The target was an Sm domain-containing protein from the TACK group of archaea. Its binding site lay mostly on beta strands, where aromatic and aliphatic side chains were bordered by polar ones.

Target sequence: MESNRRPLKSLLKNLNNVVQVKLKNDLEYKGRMVQCDSYMNLIMDHATEHRGGELTANYGYIFVRGNNILYITVPNA

The binder was a nanobody of 121 residues, with this starting sequence: QVQLQESGGGLVQPGGSLRLSCAASGFTLSNYNMSWVRQAPGEGREWVSTIYGDDGSIFYADSVEGRFTIARDNVKNTLYLLMDSLKSDDTAVYYCARDSNNGGPVLFHYWGQGTQVTVSS

The predicted pose of the binder on its target:
């Protein structure tokens, strides 16, 4: 989790965009980020779970705890 | 099986308060991450708050932080949302939700039927 304000500003530019979220447990989630907060907690919609690039589950609407996030890939920096 | 029943909604003036309840059955509420999610007419769902079962950590959407309080009563197996300083933008059907696991993201797998909150002047 980054406490640096620069990552949050980049994240906010991507509200309602599709993002990829890599967790510390090696799972990856791809979906539309519909909410985020200053703790880097995220809400994603149409979220799919991937491991090693392979789709492992289709969950839809999820809450991702910021302290579990390794990094987030966004289309707009 | 897992059942969630919300209650306590109603019509309230701006600036007013309500307490929503979510009676849980078929599971021990404190063992799971529990959330409130709301949906206004014609809009998508908006996450409101989550309380984690394992460590009791609490998170709020920015739109409600400082005004809403999530709480649970393990004796009654009931989740609460205490809403203060209500605004017209808070008008929605409010659902409580339980995740399906404790290991990763909170998955909003089980939902109640919802309770209507209407804030109008």
């Amino acid at each position: 989790m980054e406490s640096n304000r620069r990552p949050l500003k980049s994240l906010l530019k991507n509200l309602n965009n599709v993002v990829q979220v890599k967790l510390k447990n090696d799972l990856e989630y791809k979906g539309r980020m519909v909410q985020c907060d200053s703790y880097m907690n995220l809400i994603m919609d149409h979220a799919t779970e991937h491991r090693g690039g392979e789709l492992t589950a289709n969950y839809g609407y999820i809450f991702v705890r910021g302290n579990n996030i390794l990094y987030i890939t966004v289309p707009n920096a | 099986q897992v059942q969630l029943q919300e209650s306590g909604g109603g019509l309230v003036q701006p600036g007013g308060s309500l307490r929503l309840s979510c009676a849980a059955s078929g599971f021990t509420l404190s063992n799971y991450n529990m959330s409130w999610v709301r949906q206004a007419p014609g809009e998508g769902r908006e996450w409101v708050s989550t309380i984690y079962g394992d460590d009791g950590s609490i998170f709020y959407a920015d739109s409600v932080e400082g005004r809403f309080t999530i709480a649970r009563d393990n004796v009654k197996n009931t989740l609460y949302l205490l809403m203060d300083s209500l605004k017209s933008d808070d008008t929605a059907v409010y659902y409580c939700a339980r995740d399906s696991n404790n290991g990763g993201p909170v998955l909003f797998h089980y939902w109640g039927q919802g309770t209507q909150v209407t804030v109008s002047s």

Numbering runs sequentially along each chain, not by an antibody scheme. The site included target strand residues Y29, I43, Y59 and Y61 to V64, along with N25 and R65 in loops. The nanobody met it with its CDR2 and CDR3 loops and part of its framework. All structures and binding changes described here were computed, not measured.

## Trial 1: position 59

The takeaway for F to L at position 59, in CDR2, was that predicted binding deteriorated. In the starting design, this phenylalanine rested against target N41, F63 and R65. The variant could not be placed reliably, so its contacts were unknown. Leucine is still hydrophobic, but the flat ring may have been a better partner for the target's aromatic and guanidinium groups.

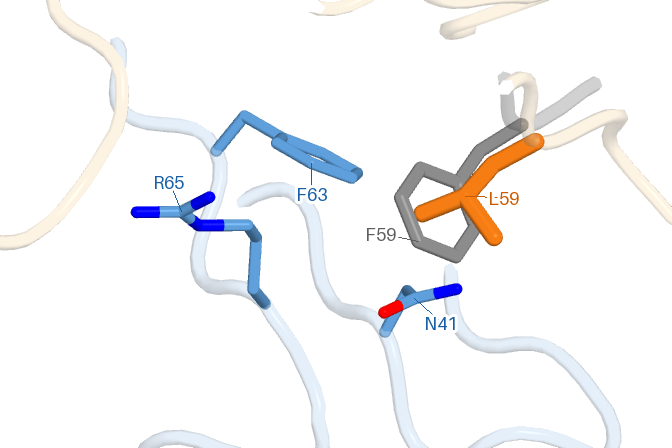
F to L at binder position 59, with the old side chain in gray, the new one in orange, and target N41, F63 and R65 in blue. These views use one predicted model apiece and draw its polar contacts as dashes; the text counts only contacts that most of the models share.

## Trial 2: positions 55 and 108

With D to I at position 55 and F to I at position 108, the complex was predicted to form less readily. Binder D55 in CDR2 had made a salt bridge with target R65, while F108 in CDR3 lay against target I43, Y61, I62 and F63. No dependable pose emerged. Losing the charge, the ring or both could have been responsible.

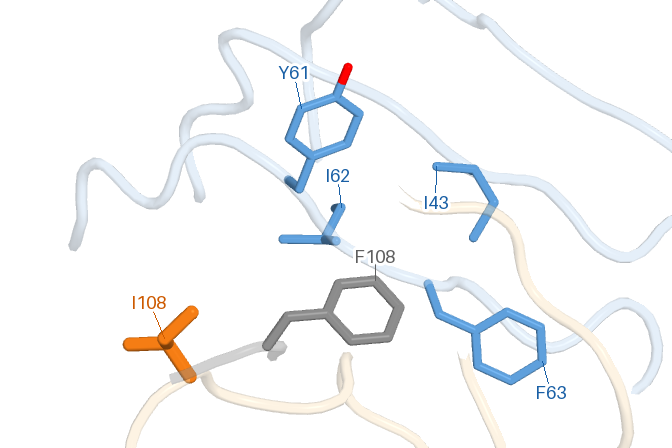
F to I at binder position 108, beside target I43, Y61, I62 and F63.

## Trial 3: positions 54 and 59

The model suggested that D to T at position 54 with F to I at position 59 left affinity lower than before. Binder D54 in CDR2 had only grazed target R65, whereas F59 was well engaged. The new arrangement was uncertain. Trial 1 made the missing ring the likelier cause, although the two substitutions were not separated.

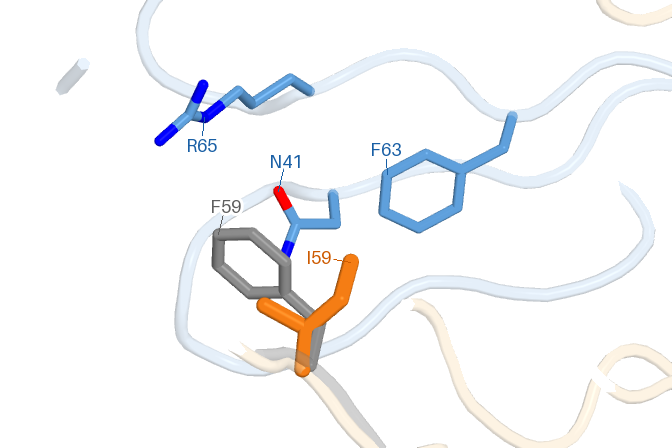
F to I at binder position 59, overlaid on the earlier pose with target N41, F63 and R65.

## Trial 4: positions 105 and 108

The variant with P to V at position 105 and F to P at position 108 was expected to associate less readily than the best design so far. Binder P105 in CDR3 had touched target L23, Y29, I62 and V64, and the new contacts could not be established. Proline at 108 removed both an aromatic ring and a backbone NH, which could have masked any effect of the valine.

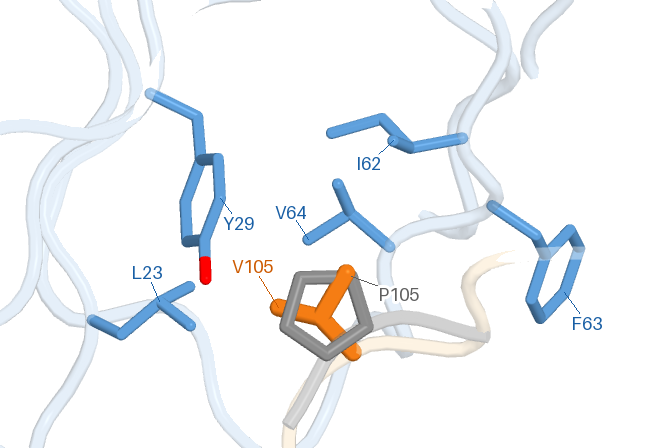
P to V at binder position 105, among target L23, Y29, I62, F63 and V64.

## Trial 5: position 108

On its own, F to I at position 108 made the binder less sticky toward the target in the model, with no convincing bound pose. Hydrophobicity alone was apparently insufficient. A shorter, branched side chain probably could not span target I43, Y61, I62 and F63 as the ring had.

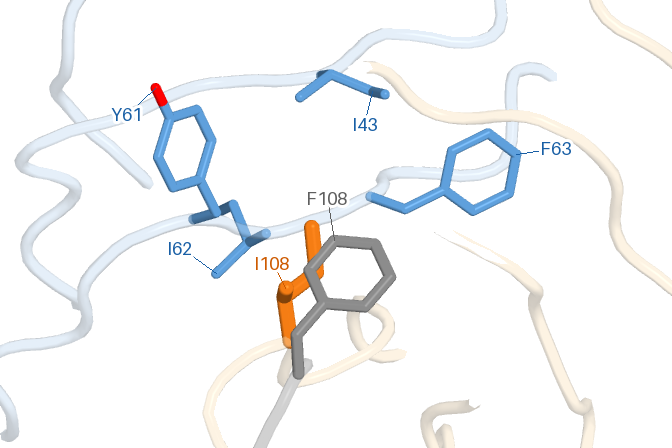
F to I at binder position 108, facing target I43, Y61, I62 and F63.

## Trial 6: positions 59 and 108

For F to Q at position 59 with F to V at position 108, predicted binding worsened. Both binder rings had leaned on target F63, and they gave way to a polar amide and a small aliphatic group. The pose was unresolved, but poorer coverage of that surface would fit the single substitutions at these positions.

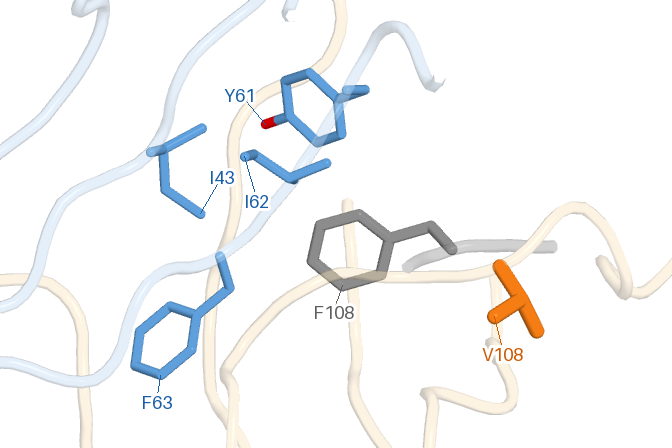
F to V at binder position 108, overlaid on the earlier pose with target I43, Y61, I62 and F63.

## Trial 7: position 52

After Y to A at position 52, the complex was expected to form less readily. This CDR2 tyrosine had packed against target F63 and R65. The model could not settle on a placement for the variant, but alanine's methyl group was presumably too short to replace the ring.

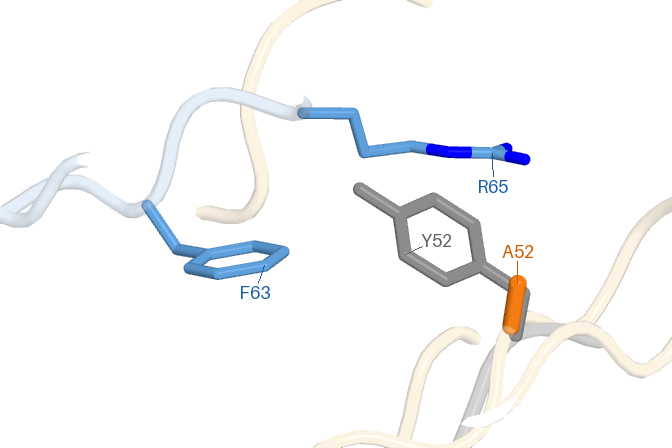
Y to A at binder position 52, next to target F63 and R65.

## Trial 8: positions 59 and 105

The model put affinity lower than before for F to S at position 59 with P to S at position 105. Small polar side chains replaced the binder's ring near target F63 and its proline near target Y29, I62 and V64. Either could have cost nonpolar packing, though there was no trustworthy structure to show it.

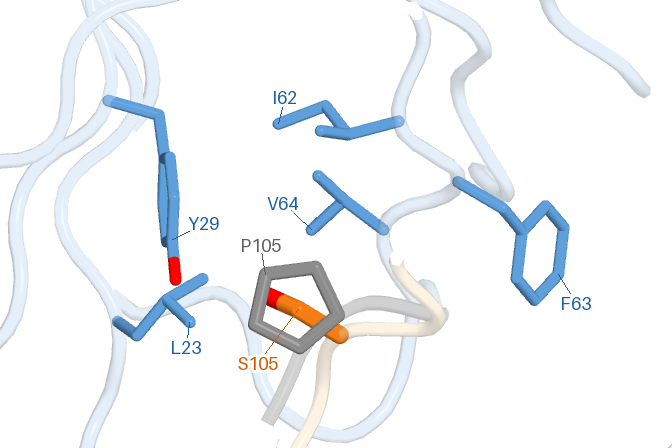
P to S at binder position 105, among target L23, Y29, I62, F63 and V64.

## Trial 9: position 106

The variant with V to W at position 106 was predicted to associate less readily. This CDR3 valine had touched target F63 and shared a backbone-to-backbone hydrogen bond with it, as paired beta strands do. The new contacts were unclear. Valine favors an extended backbone, and the much larger tryptophan may have disturbed the pairing.

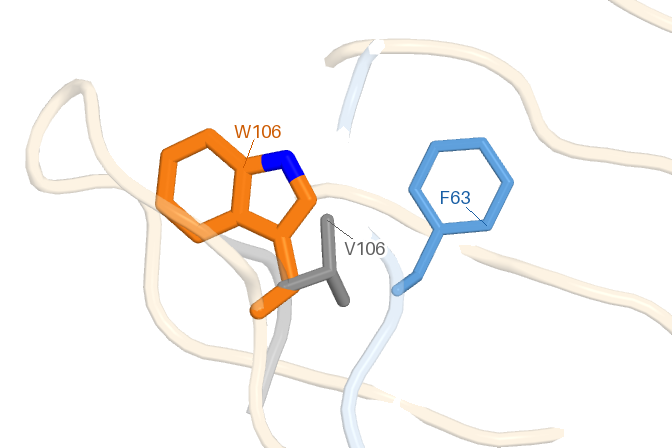
V to W at binder position 106, beside target F63.

## Trial 10: positions 52 and 106

Together, Y to N at position 52 and V to L at position 106 rendered the modelled binder less sticky. Both original residues had contacted target F63, and the variant had no reliable pose. The loss of the ring at 52 or of beta branching at 106 might have mattered. The starting sequence remained the best design so far.

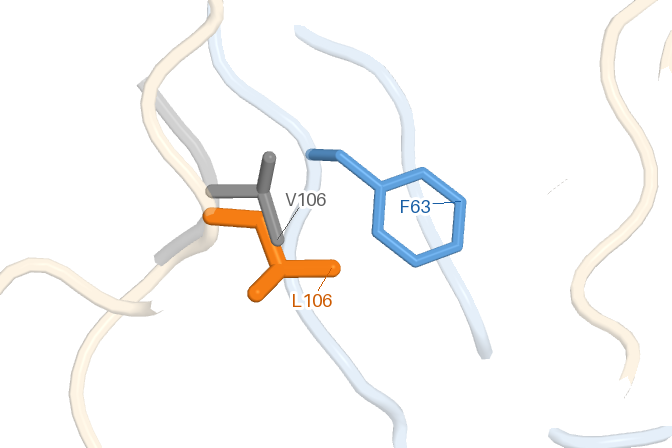
V to L at binder position 106, beside target F63.

## Trial 11: positions 105 and 107

The takeaway for P to V at position 105 with L to V at position 107 was that predicted binding improved greatly. Binder V105 kept the proline's contacts with target Y29, I62 and V64 but not L23. Binder V107 touched target Y59 and I62, as the leucine had.

The gains appeared elsewhere: binder F108 formed a backbone-to-backbone hydrogen bond with target Y61, and framework W111 packed against the same tyrosine. Binder D62 also came near target D37, a potentially repulsive pairing. A run of valines from 105 to 107 may have helped CDR3 lie as a strand along the target, though neither substitution was tested alone. Both were carried forward.

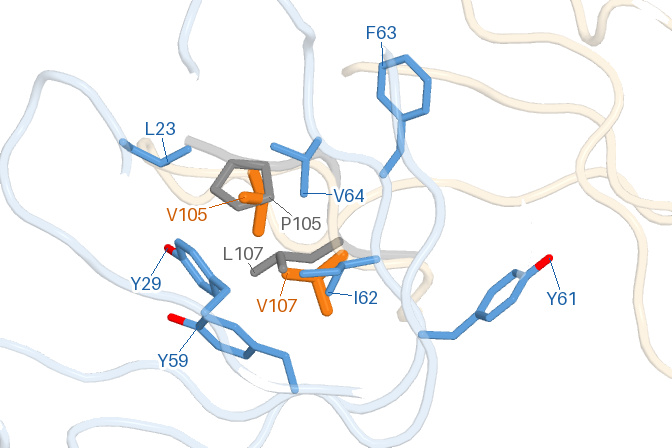
P to V at binder position 105 and L to V at 107, with target residues including Y29, Y59, Y61, I62 and V64.

## Trial 12: position 104

With G to T at position 104, the complex was predicted to form more readily than with the best design so far. This CDR3 glycine had only brushed target L23, N25 and N68. Threonine made a hydrogen bond with target N25 and packed against L27 and Y29. Having both a hydroxyl and a methyl group seemed to suit this partly polar patch, and the substitution was kept.

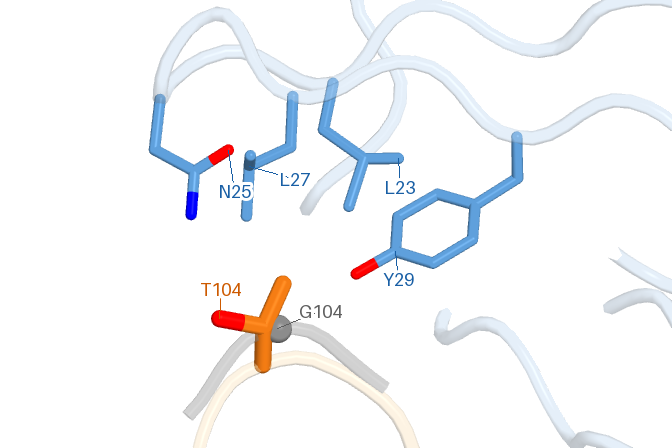
G to T at binder position 104, near target L23, N25, L27 and Y29.

## Trial 13: position 52

The model suggested that Y to F at position 52 left affinity about where it was. Either ring lay against target F63 and R65, so the hydroxyl appeared dispensable. Elsewhere, binder F59 traded contact with target R65 for Y39, and binder D62 no longer sat close to target D37. The best design so far retained its tyrosine.

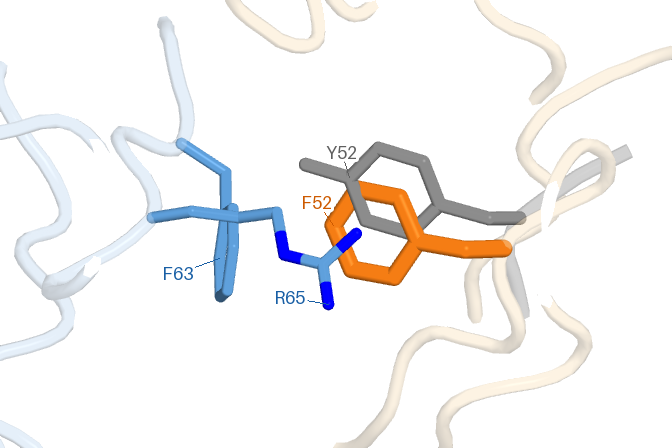
Y to F at binder position 52, next to target F63 and R65.

## Trial 14: positions 102 and 104

The variant with N to V at position 102 and T to Q at position 104 was expected to associate less readily. Binder N102 in CDR3 had packed against target Y59 and hydrogen-bonded to it, whereas valine found no lasting contact. Glutamine at 104 touched target N25 and N68 but lost threonine's hydrogen bond and its packing against target L27 and Y29. Losses at either position could have explained the decline, and neither substitution was kept.

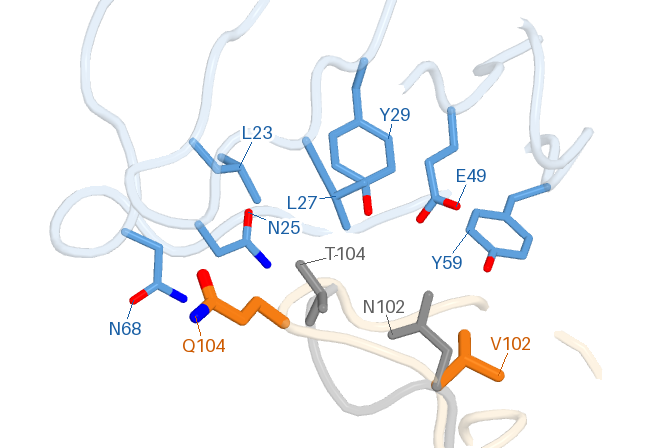
N to V at binder position 102 and T to Q at 104, with target residues including N25, L27, Y29, Y59 and N68.

## Trial 15: positions 102 and 108

Combining N to F at position 102 with F to Y at position 108 made the binder far less sticky in the model. Binder F102 lost the asparagine's hold on target Y59. Binder Y108 still touched target Y61 and F63, but no longer I43 or I62, and its backbone bond to Y61 was gone. Burying a hydroxyl in that hydrophobic patch may have been costly, though position 102 could have shared the blame.

Binder W47 gained packing against target Q35, while T104 left target L27 and gained a backbone hydrogen bond to target N68. The variant was set aside.

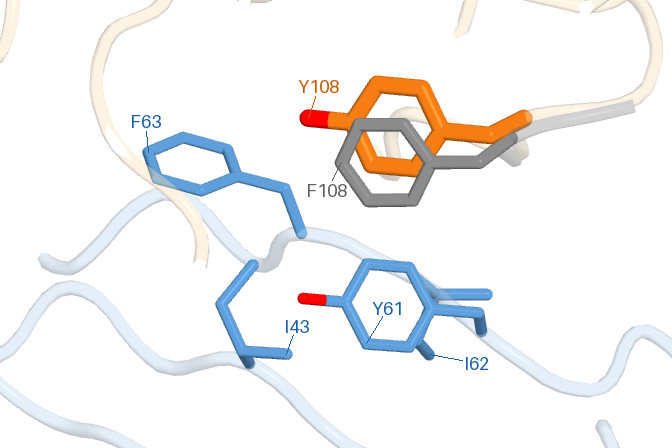
F to Y at binder position 108, facing target I43, Y61, I62 and F63.

## Trial 16: positions 104 and 107

For T to I at position 104 with V to F at position 107, predicted binding deteriorated sharply. Isoleucine, which has no hydroxyl, touched only target N68, giving up the bond to N25 and the packing against L27 and Y29. Binder F107 reached target Y59 and I62 just as valine had, so the contacts did not reveal whether its bulk added a penalty. Neither substitution was retained.

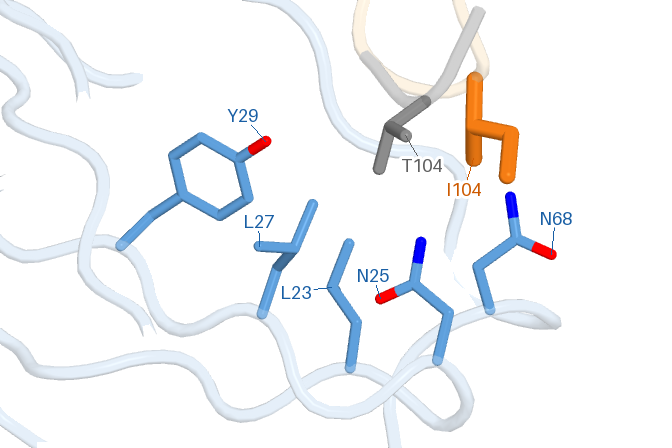
T to I at binder position 104, near target L23, N25, L27, Y29 and N68.

## Trial 17: positions 52 and 100

With Y to F at position 52 and S to L at position 100, the complex was predicted to form more readily. Binder F52 preserved the contacts with target F63 and R65. In CDR3, S100 had lacked a steady partner, but leucine reached target Y59, while binder V107 lost contact with target I62. Since the substitution at 52 had been about neutral in the same background, the gain probably came from leucine's nonpolar surface meeting the target's tyrosine. Both were kept.

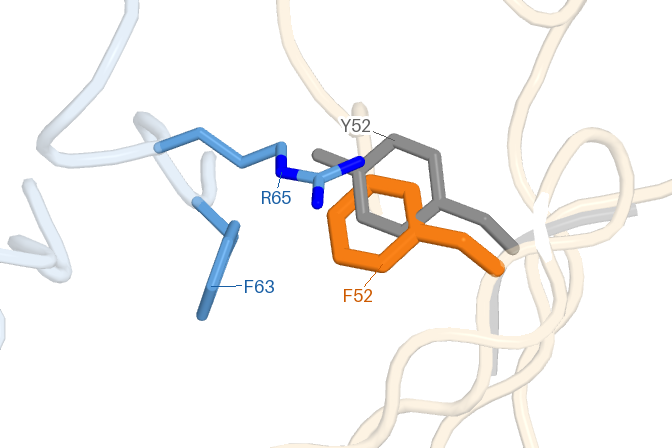
Y to F at binder position 52, with target F63 and R65.

## The resulting design

The best design overall came from trial 17: QVQLQESGGGLVQPGGSLRLSCAASGFTLSNYNMSWVRQAPGEGREWVSTIFGDDGSIFYADSVEGRFTIARDNVKNTLYLLMDSLKSDDTAVYYCARDLNNGTVVVFHYWGQGTQVTVSS

It differed from the start by F52, L100, T104, V105 and V107. It was predicted to bind far better, and its interface was modelled with confidence.

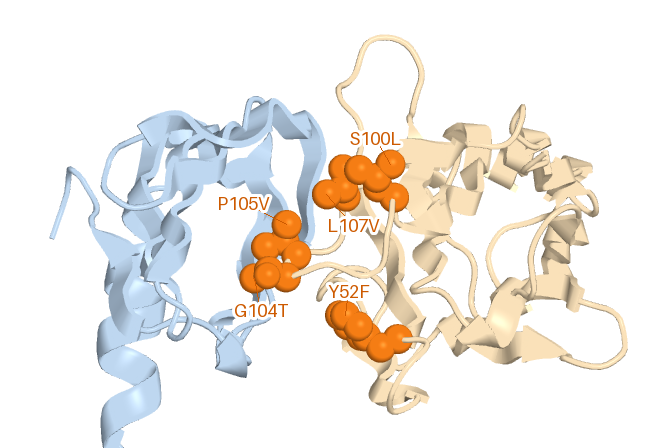
The whole final complex, with the target in pale blue, the binder in pale orange and the side chains that differ from the start as orange spheres.

## What this target wanted from a binder

The predictions favored a strand-like CDR3, with binder positions 106 and 108 making backbone hydrogen bonds to target F63 and Y61. Compact, beta-branched valines suited positions 105 to 107, and phenylalanine suited 108. Flanking them, the favored residues were a small hydrogen-bonding threonine at 104, facing target N25, and a hydrophobic leucine at 100, facing target Y59.

In CDR2, the predictions favored aromatic rings against target F63 and R65: phenylalanine at 59, and phenylalanine or tyrosine at 52. Binder D55 and S57 gave target R65 a salt bridge and a hydrogen bond. Framework V37, R45, W47 and W111 gathered around target Y61, with binder R45 also pairing with target D45. None of these supporting residues was varied alone.

The substitutions to avoid, by these predictions, were those that removed a ring at binder position 52, 59 or 108, or put tryptophan at 106. Tyrosine at 108, phenylalanine at 107, hydrophobic residues at 102, and glutamine or isoleucine at 104 also looked unfavorable, although each was seen only alongside another substitution.